# Mutating a minibinder against the molybdopterin synthase sulfur carrier subunit

The target is the molybdopterin synthase sulfur carrier subunit.

Target sequence: MFLHCKLIMNSSGCRSSEVKGNTVRTCDREECVYSRAAFMKSEVLVLYFAKSAELTGIKSETISVQSELSTLQLWQELEKLHPKLSAVRDQVVLAVRQEYVSLGDQRVILRDGDEVAIIPPLSGG

Starting binder: QSLREKAREYVKTLFYYLRRSGGRFERAMKLMLLLIEVFAEHYGISESTARRYFLEAWEEIRRELQ

The two are predicted to dock like this:
């Protein structure tokens, strides 16, 4: 698994190889470097504040997500796990490693043990 | 639910975080500062007022755990 990360790849201009029945592509371009990061997963702690704790029924959980993704993609992963979170999507504040991030196309890099805080508005907002 | 009660809910989650993280106090304090800012902006109160509500809630919960 982690051995094939040494020769990361993407679909553009790359060759394919096979590991345990999975097709693995190799490439030395900058796009391959980004694709390699996109295949990796990280275990992150998600903290649910206020309404989000009510909507999910939990105060925290550890999830496995892509190590590099947009904040919108991160939010969408949480919505898959907890569909009721959609109720606060347009108003939620996200924090990664105790710093605010804009929900949208901003890219973030997550590592094992990183923390994501979900800080929704309160009722009426 | 009063603003003090709302602040208390945020602080409860911070204490939960402290237990889960093995006492990462500096991270909990950074989160508290962020929450105070969001709280003040959302409810239209001063940061000093929001800070007071958070500190009152912190002390109340700390005493309950002792």
């Amino acid at each position: 698994m982690f051995l094939h990360c040494k020769l990361i790849m993407n679909s553009s201009g790359c060759r394919s190889s096979e590991v345990k029945g999975n097709t693995v592509r190799t490439c030395d371009r900058e796009e391959c470097v980004y694709s390699r990061a996109a295949f990796m997963k990280s275990e992150v702690l998600v903290l649910y504040f206020a309404k989000s704790a009510e909507l999910t029924g939990i105060k925290s959980e550890t999830i496995s997500v892509q190590s590099e993704l947009s904040t919108l993609q991160l939010w969408q992963e949480l919505e898959k796990l907890h569909p009721k979170l959609s109720a606060v999507r347009d108003q939620v504040v996200l924090a990664v490693r105790q710093e605010y991030v804009s929900l949208g196309d901003q890219r973030v890099i997550l590592r094992d043990g990183d923390e994501v805080a979900i800080i929704p508005p309160l009722s009426g907002g | 639910q009063s603003l003090r009660e709302k602040a208390r809910e945020y602080v409860k989650t911070l204490f939960y975080y402290l237990r889960r993280s093995g006492g990462r106090f500096e991270r909990a304090m950074k989160l508290m500062l962020l929450l105070i800012e969001v709280f003040a902006e959302h409810y239209g109160i001063s940061e000093s007022t929001a800070r007071r509500y958070f500190l009152e809630a912190w002390e109340e919960i700390r005493r309950e755990l002792q």

Every structure here, and every verdict on whether a mutation helps, hurts or leaves binding alone, is computed rather than measured.

## Round 1: R20→Q

Q: R20, on the binder's first helix, rests against the target's L45 and hydrogen bonds to its T62. What happens with a shorter, uncharged glutamine?

A: Predicted binding is essentially unchanged, so the starting design remains the current lead. Q20 makes no consistent target contact. The binder also loses Y16's hydrogen bond to target S60 and H42's packing against target L122, which suggests these contacts are dispensable here.

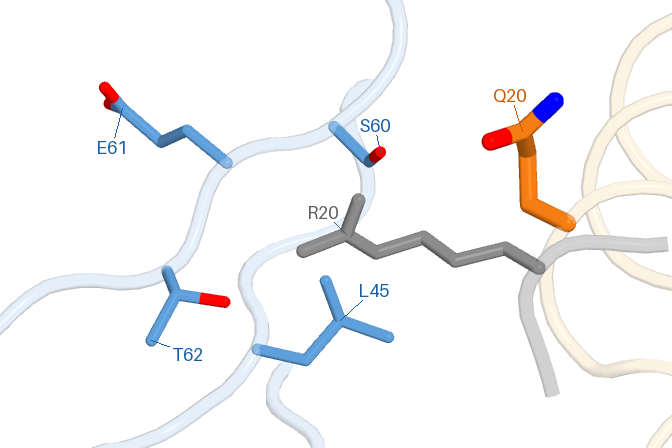
R20→Q near target L45, S60, E61 and T62, with the old side chain in gray, the new one in orange and target residues in blue. Dashes in these pictures mark polar contacts in a single prediction; the text goes by what most predictions agree on, which may be fewer bonds.

## Round 2: L34→A

Q: On the binder's second helix, L34 lies against target Q98 and Y100, with a backbone hydrogen bond to the latter. How does alanine compare?

A: It ranks far lower and is dropped. The complex cannot be modelled reliably, but alanine probably leaves bare a surface that leucine's larger side chain covers.

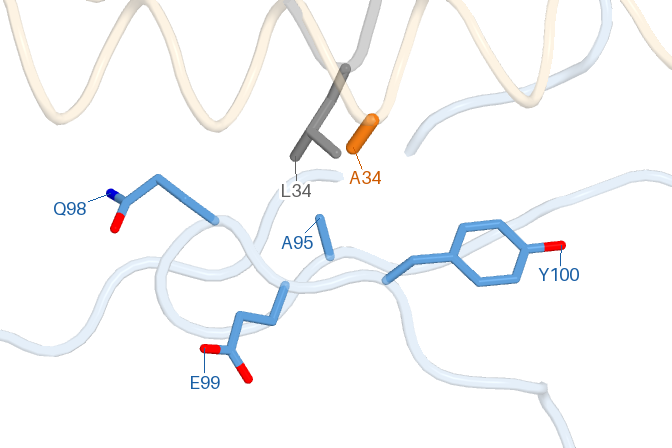
L34→A beside target A95, Q98, E99 and Y100.

## Round 3: T13→L

Q: The binder's T13, in helix 1, touches the ring of target F49. What does a larger, fully nonpolar leucine do there?

A: Computed binding goes down sharply, and threonine stays. No dependable binding arrangement emerges. Leucine often suits an aromatic neighbour, so the trouble may be its size or the loss of threonine's hydroxyl.

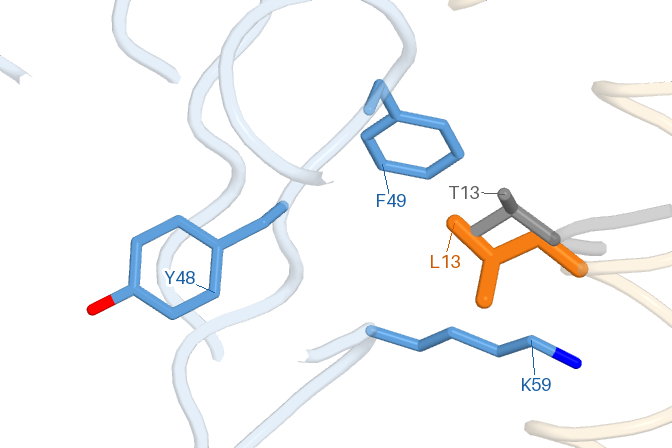
T13→L with target Y48, F49 and K59.

## Round 4: L35→M

Q: L35, in binder helix 2, contacts the target's hydrophobic F49 and I119. How does the longer, more flexible methionine fare?

A: The mutation is predicted to be strongly deleterious and is discarded. The binder's placement becomes uncertain. Since methionine is also hydrophobic, a poor fit seems likelier than a chemical mismatch.

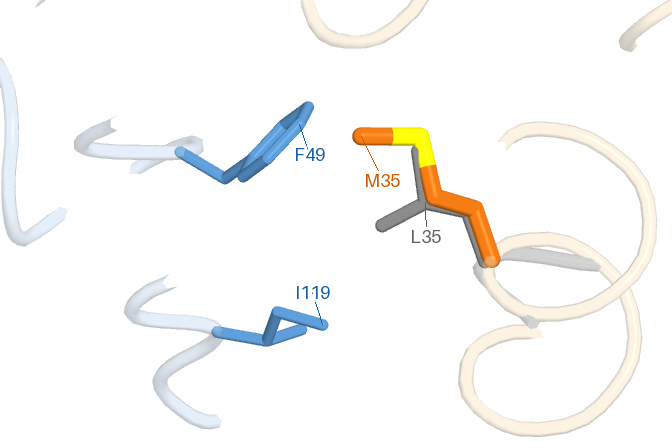
L35→M near target F49 and I119, with the variant overlaid on the earlier design's pose.

## Round 5: Y16→E

Q: Y16, in binder helix 1, leans on target K59 and hydrogen bonds to target S60. What comes of trading its ring for a negatively charged glutamate?

A: Predicted binding is improved, and this variant becomes the current lead. E16 keeps both contacts, while the binder's T13 gains a hydrogen bond to the backbone of target Y48. A negative charge beside lysine plausibly helps, although no salt bridge appears in the model.

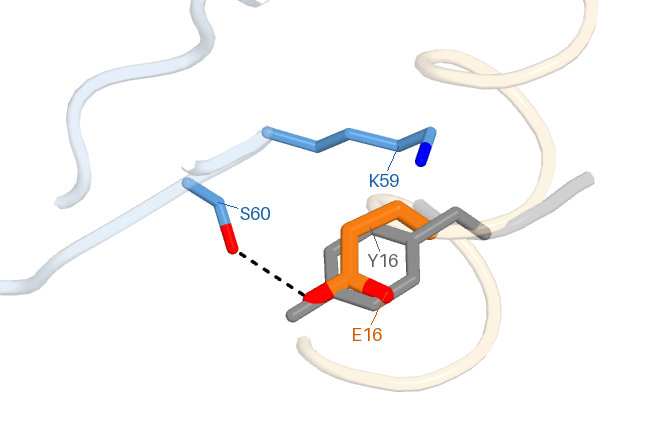
Y16→E alongside target K59 and S60.

## Round 6: L35→Y

Q: With E16 in place, the binder's L35 still meets target F49 and I119. What if it becomes an aromatic tyrosine?

A: The variant is far inferior by the score and is set aside. There is no trustworthy structure to inspect, but the rigid ring may need more room than these target side chains allow.

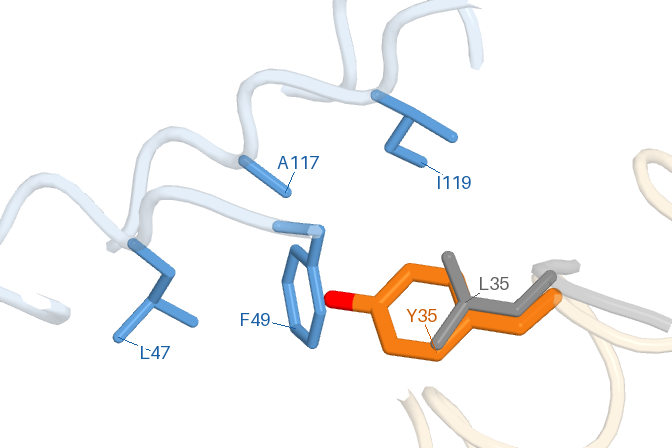
L35→Y among target L47, F49, A117 and I119.

## Round 7: R24→K

Q: R24, in the loop between the binder's first two helices, only grazes target E115. Does it matter if lysine carries the positive charge instead?

A: Predicted binding is reduced, so arginine is kept. K24 has no lasting contact with the target. Arginine's longer reach toward the glutamate may count, though so faint a contact explains little.

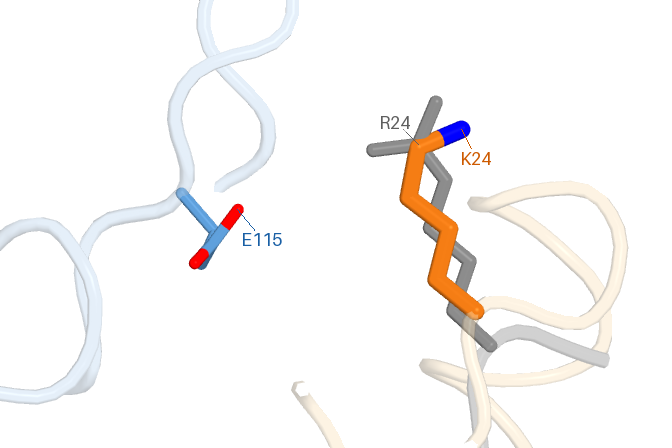
R24→K and target E115.

## Round 8: T13→M

Q: The binder's T13 now both touches target F49 and hydrogen bonds to the backbone of target Y48. What is the effect of methionine?

A: It ranks much lower than the current lead. M13 still reaches F49, but the hydrogen bond is gone. Along binder helix 1, L14 leaves target F49, E16 loses its bond to target S60, and R20 leaves target L45. As with leucine, a larger side chain without a hydroxyl seems to keep the helix from seating closely.

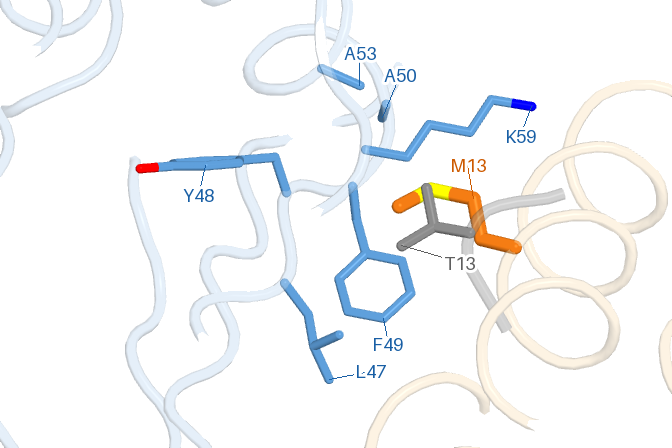
T13→M with target L47, Y48, F49, A50, A53 and K59.

## Round 9: R27→Y

Q: R27, in binder helix 2, lies along target Q98 and forms a salt bridge with target E115. How does tyrosine do in its place?

A: Computed binding goes down steeply, and R27 stays. The prediction settles on no clear arrangement. Neutral tyrosine cannot form the salt bridge, a likely cause of the drop.

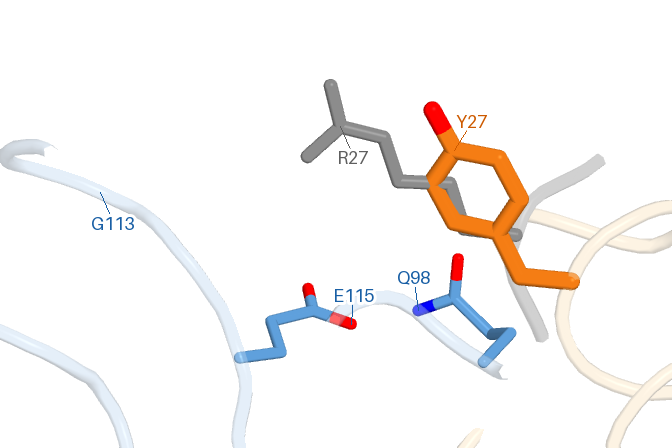
R27→Y near target Q98, G113 and E115.

## Round 10: L35→W

Q: What happens when tryptophan, the largest side chain, replaces the binder's L35 against target F49 and I119?

A: Predicted binding is greatly reduced, leaving the current lead as it is. The binder cannot be placed with any certainty. Crowding would account for this result as well as those for methionine and tyrosine.

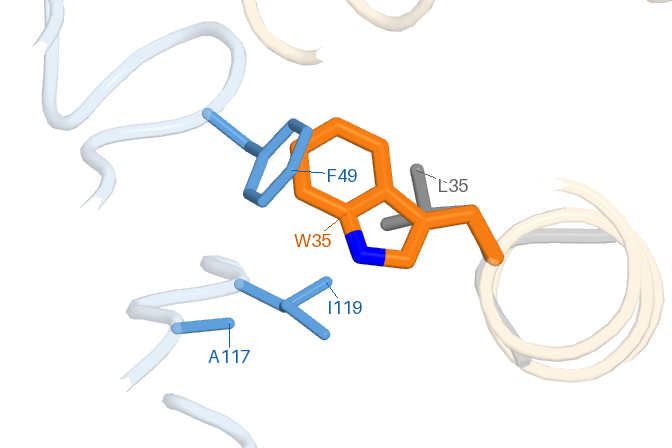
L35→W beside target F49, A117 and I119, with the variant superimposed on the earlier design's pose.

## Round 11: S21→T

Q: S21, in binder helix 1, makes no regular contact with the target. What does threonine's extra methyl group change?

A: The variant ranks higher and takes over as the current lead, carrying Y16→E + S21→T. T21 brushes target L45 and E115. The binder's K12 now meets target K59, and its R20 settles against target S60 and hydrogen bonds to that residue's backbone. The benefit may be partly indirect, through a better-seated helix.

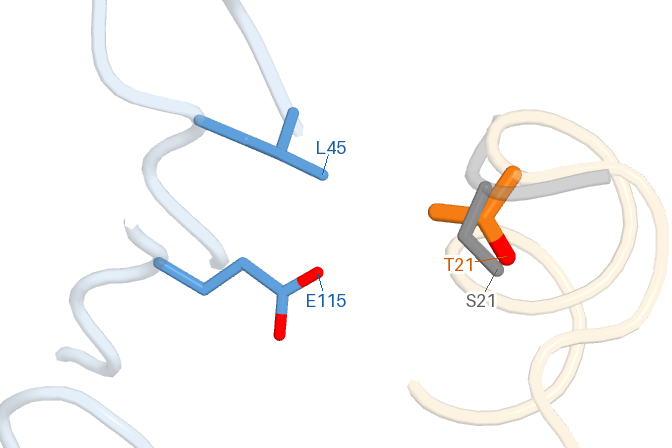
S21→T next to target L45 and E115.

## Round 12: L34→K

Q: The binder's L34 still covers target Q98 and Y100 and keeps its backbone hydrogen bond to Y100. How does a long, positively charged lysine compare?

A: It is predicted to be highly deleterious and is not kept. No reliable complex results. Lysine lacks leucine's branched, nonpolar tip, and partly burying its charge is probably costly.

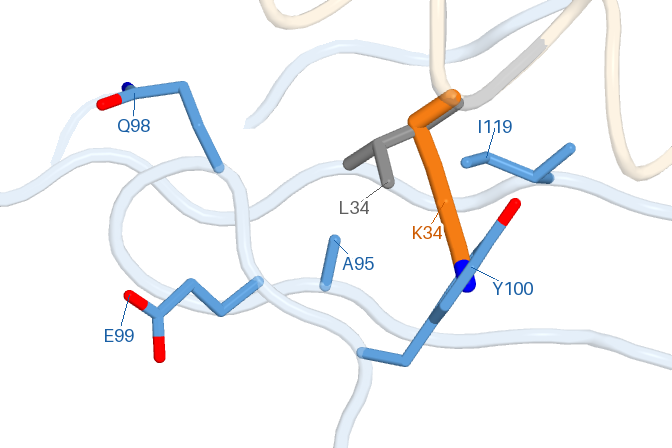
L34→K with target A95, Q98, E99, Y100 and I119, the variant overlaid on the earlier design's pose.

## Round 13: R20→W

Q: The binder's R20 now contacts target L45, S60 and E61, with hydrogen bonds to target S60 and T62. What does tryptophan make of this site?

A: By the score it is far inferior, so R20 remains. W20 lies against target K59 and S60 without arginine's hydrogen bonds. Binder K12 loses target K59, and binder T13 loses both its packing and its bond with target Y48. Because glutamine is tolerated in the starting design, disruption by the bulky ring may matter more than the absence of arginine.

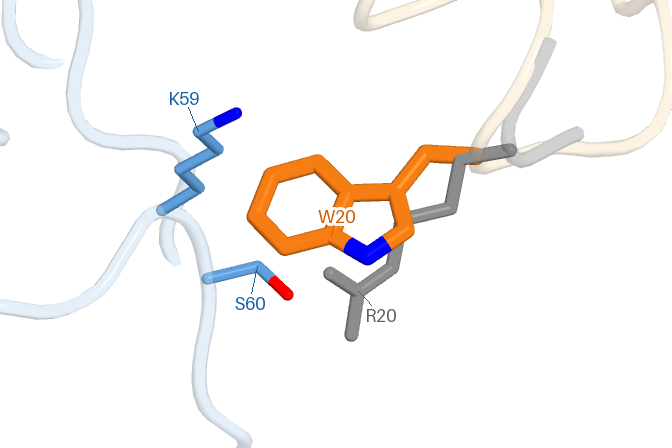
R20→W near target K59 and S60, with the old binder overlaid on the new pose.

## Round 14: L34→A

Q: The binder has gained E16 and T21 since this mutation was first tried. What does trimming its L34, which sits against target Q98 and Y100, do now?

A: Once again it ranks far lower and is dropped. This time the model shows A34 only skimming target Q98, E99 and Y100. Binder Y10 trades target A50 for I119, and binder E16 gains a salt bridge with target K59. Meanwhile the binder loses K12's contact with K59 and T13's bond to target Y48. The new contacts apparently cannot make up for leucine's packing.

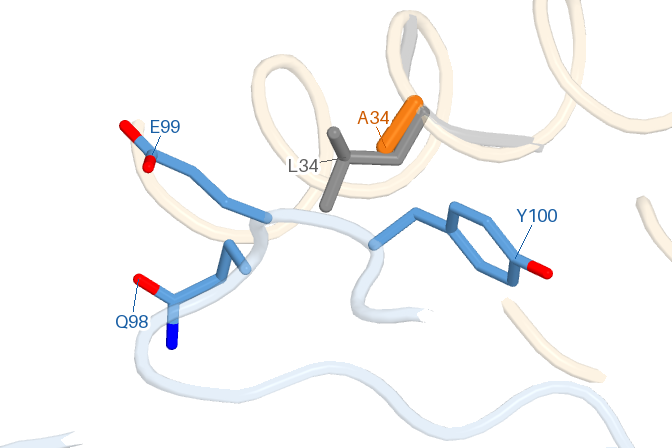
L34→A beside target Q98, E99 and Y100, with the old binder superimposed on the new pose.

## Round 15: L35→H

Q: Histidine has a smaller, more polar ring than tyrosine or tryptophan. How does it fare in place of the binder's L35, facing target F49 and I119?

A: Computed binding goes far down, and the mutation is discarded. The modelled placement is too uncertain to read. Even this ring may fit badly, and its nitrogens would find no partners on those hydrophobic side chains.

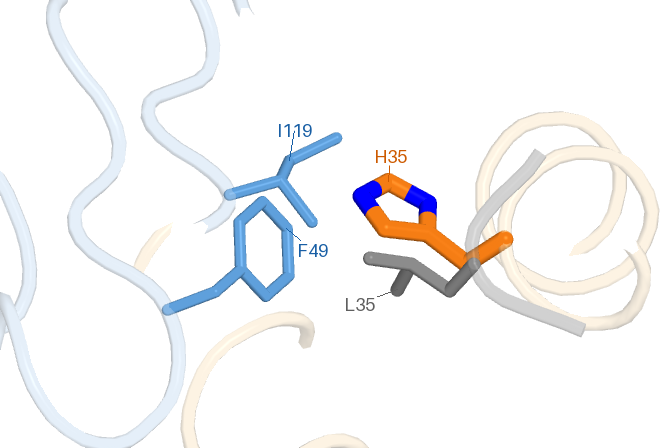
L35→H near target F49 and I119, with the variant placed on the earlier design's pose.

## Round 16: L35→M

Q: Binder L35 still touches target F49 and I119. How does methionine behave there with E16 and T21 present?

A: Predicted binding is again much reduced, and the current lead holds. No convincing complex emerges, so the helix 1 mutations seem not to relieve methionine's poor fit.

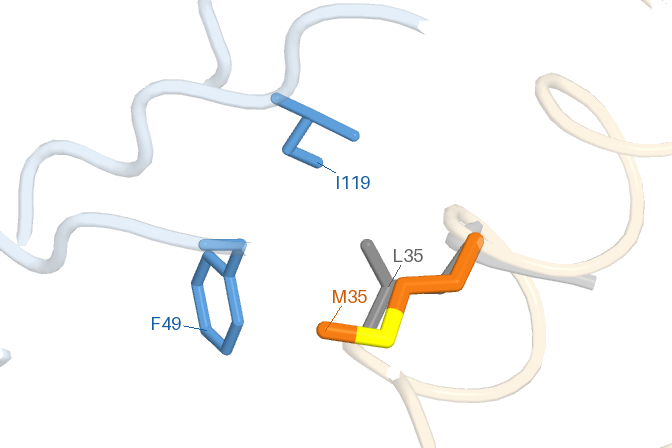
L35→M with target F49 and I119.

## Round 17: L35→A

Q: Alanine cuts the binder's L35 back to a single methyl group opposite target F49 and I119. What is the result?

A: Computed binding goes up sharply, making this the current lead. A35 only just reaches target I119, but the binder's E9 now contacts target A50 and its Y10 contacts I119. Removing bulk probably lets neighbouring residues close in on the target. A cramped site would also explain the results for methionine, tyrosine, tryptophan and histidine.

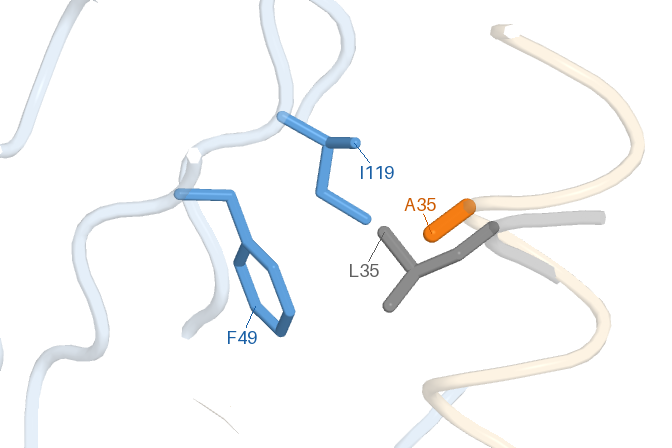
L35→A opposite target F49 and I119.

## The final design: Y16→E + S21→T + L35→A

The best design overall carries these three mutations. It ranks far higher than the start, and its interface is predicted with confidence.

Final binder: QSLREKAREYVKTLFEYLRRTGGRFERAMKLMLLAIEVFAEHYGISESTARRYFLEAWEEIRRELQ

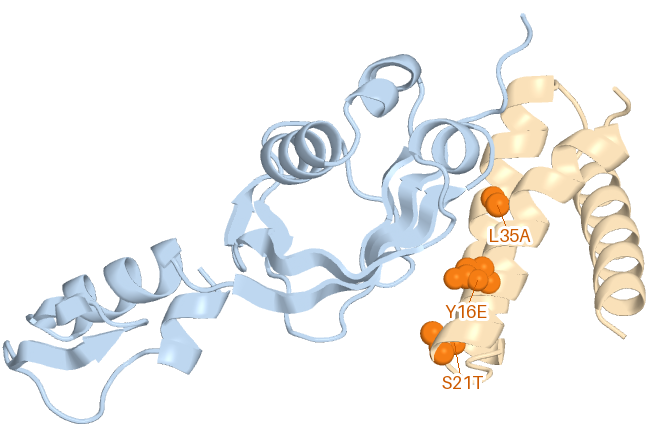
The whole final complex, with the target in pale blue, the binder in pale orange and the side chains changed by Y16→E + S21→T + L35→A as orange spheres.

## What this target wants from a binder

The predictions favor two helices fitted closely over the target's hydrophobic F49 and I119. Binder Y10, T13 and L14 gather around F49, while binder L34 and V38 cover target Y100 and I119. Binder Y17 meets target L45, L47 and E115, and binder H42 meets target P121 and L122. Of these binder positions, only 13 and 34 are tested by mutation.

Preferred size differs even between neighbours. Binder position 34 favors leucine over alanine or lysine, yet position 35 favors alanine over every larger residue tried. Position 13 favors threonine, whose small size and hydroxyl appear to suit the backbone of target Y48.

Around this core, the predictions favor complementary charges: binder E16 beside target K59, and binder R24 and R27 in salt bridges with target E115. Threonine outranks serine at binder position 21, and position 20 accepts arginine or, at least in the starting design, glutamine.

The changes to avoid in the binder, by these predictions, are larger nonpolar residues at 13, tryptophan at 20, giving up the arginine at 24 or 27, a small or positively charged residue at 34, and methionine or a ring at 35.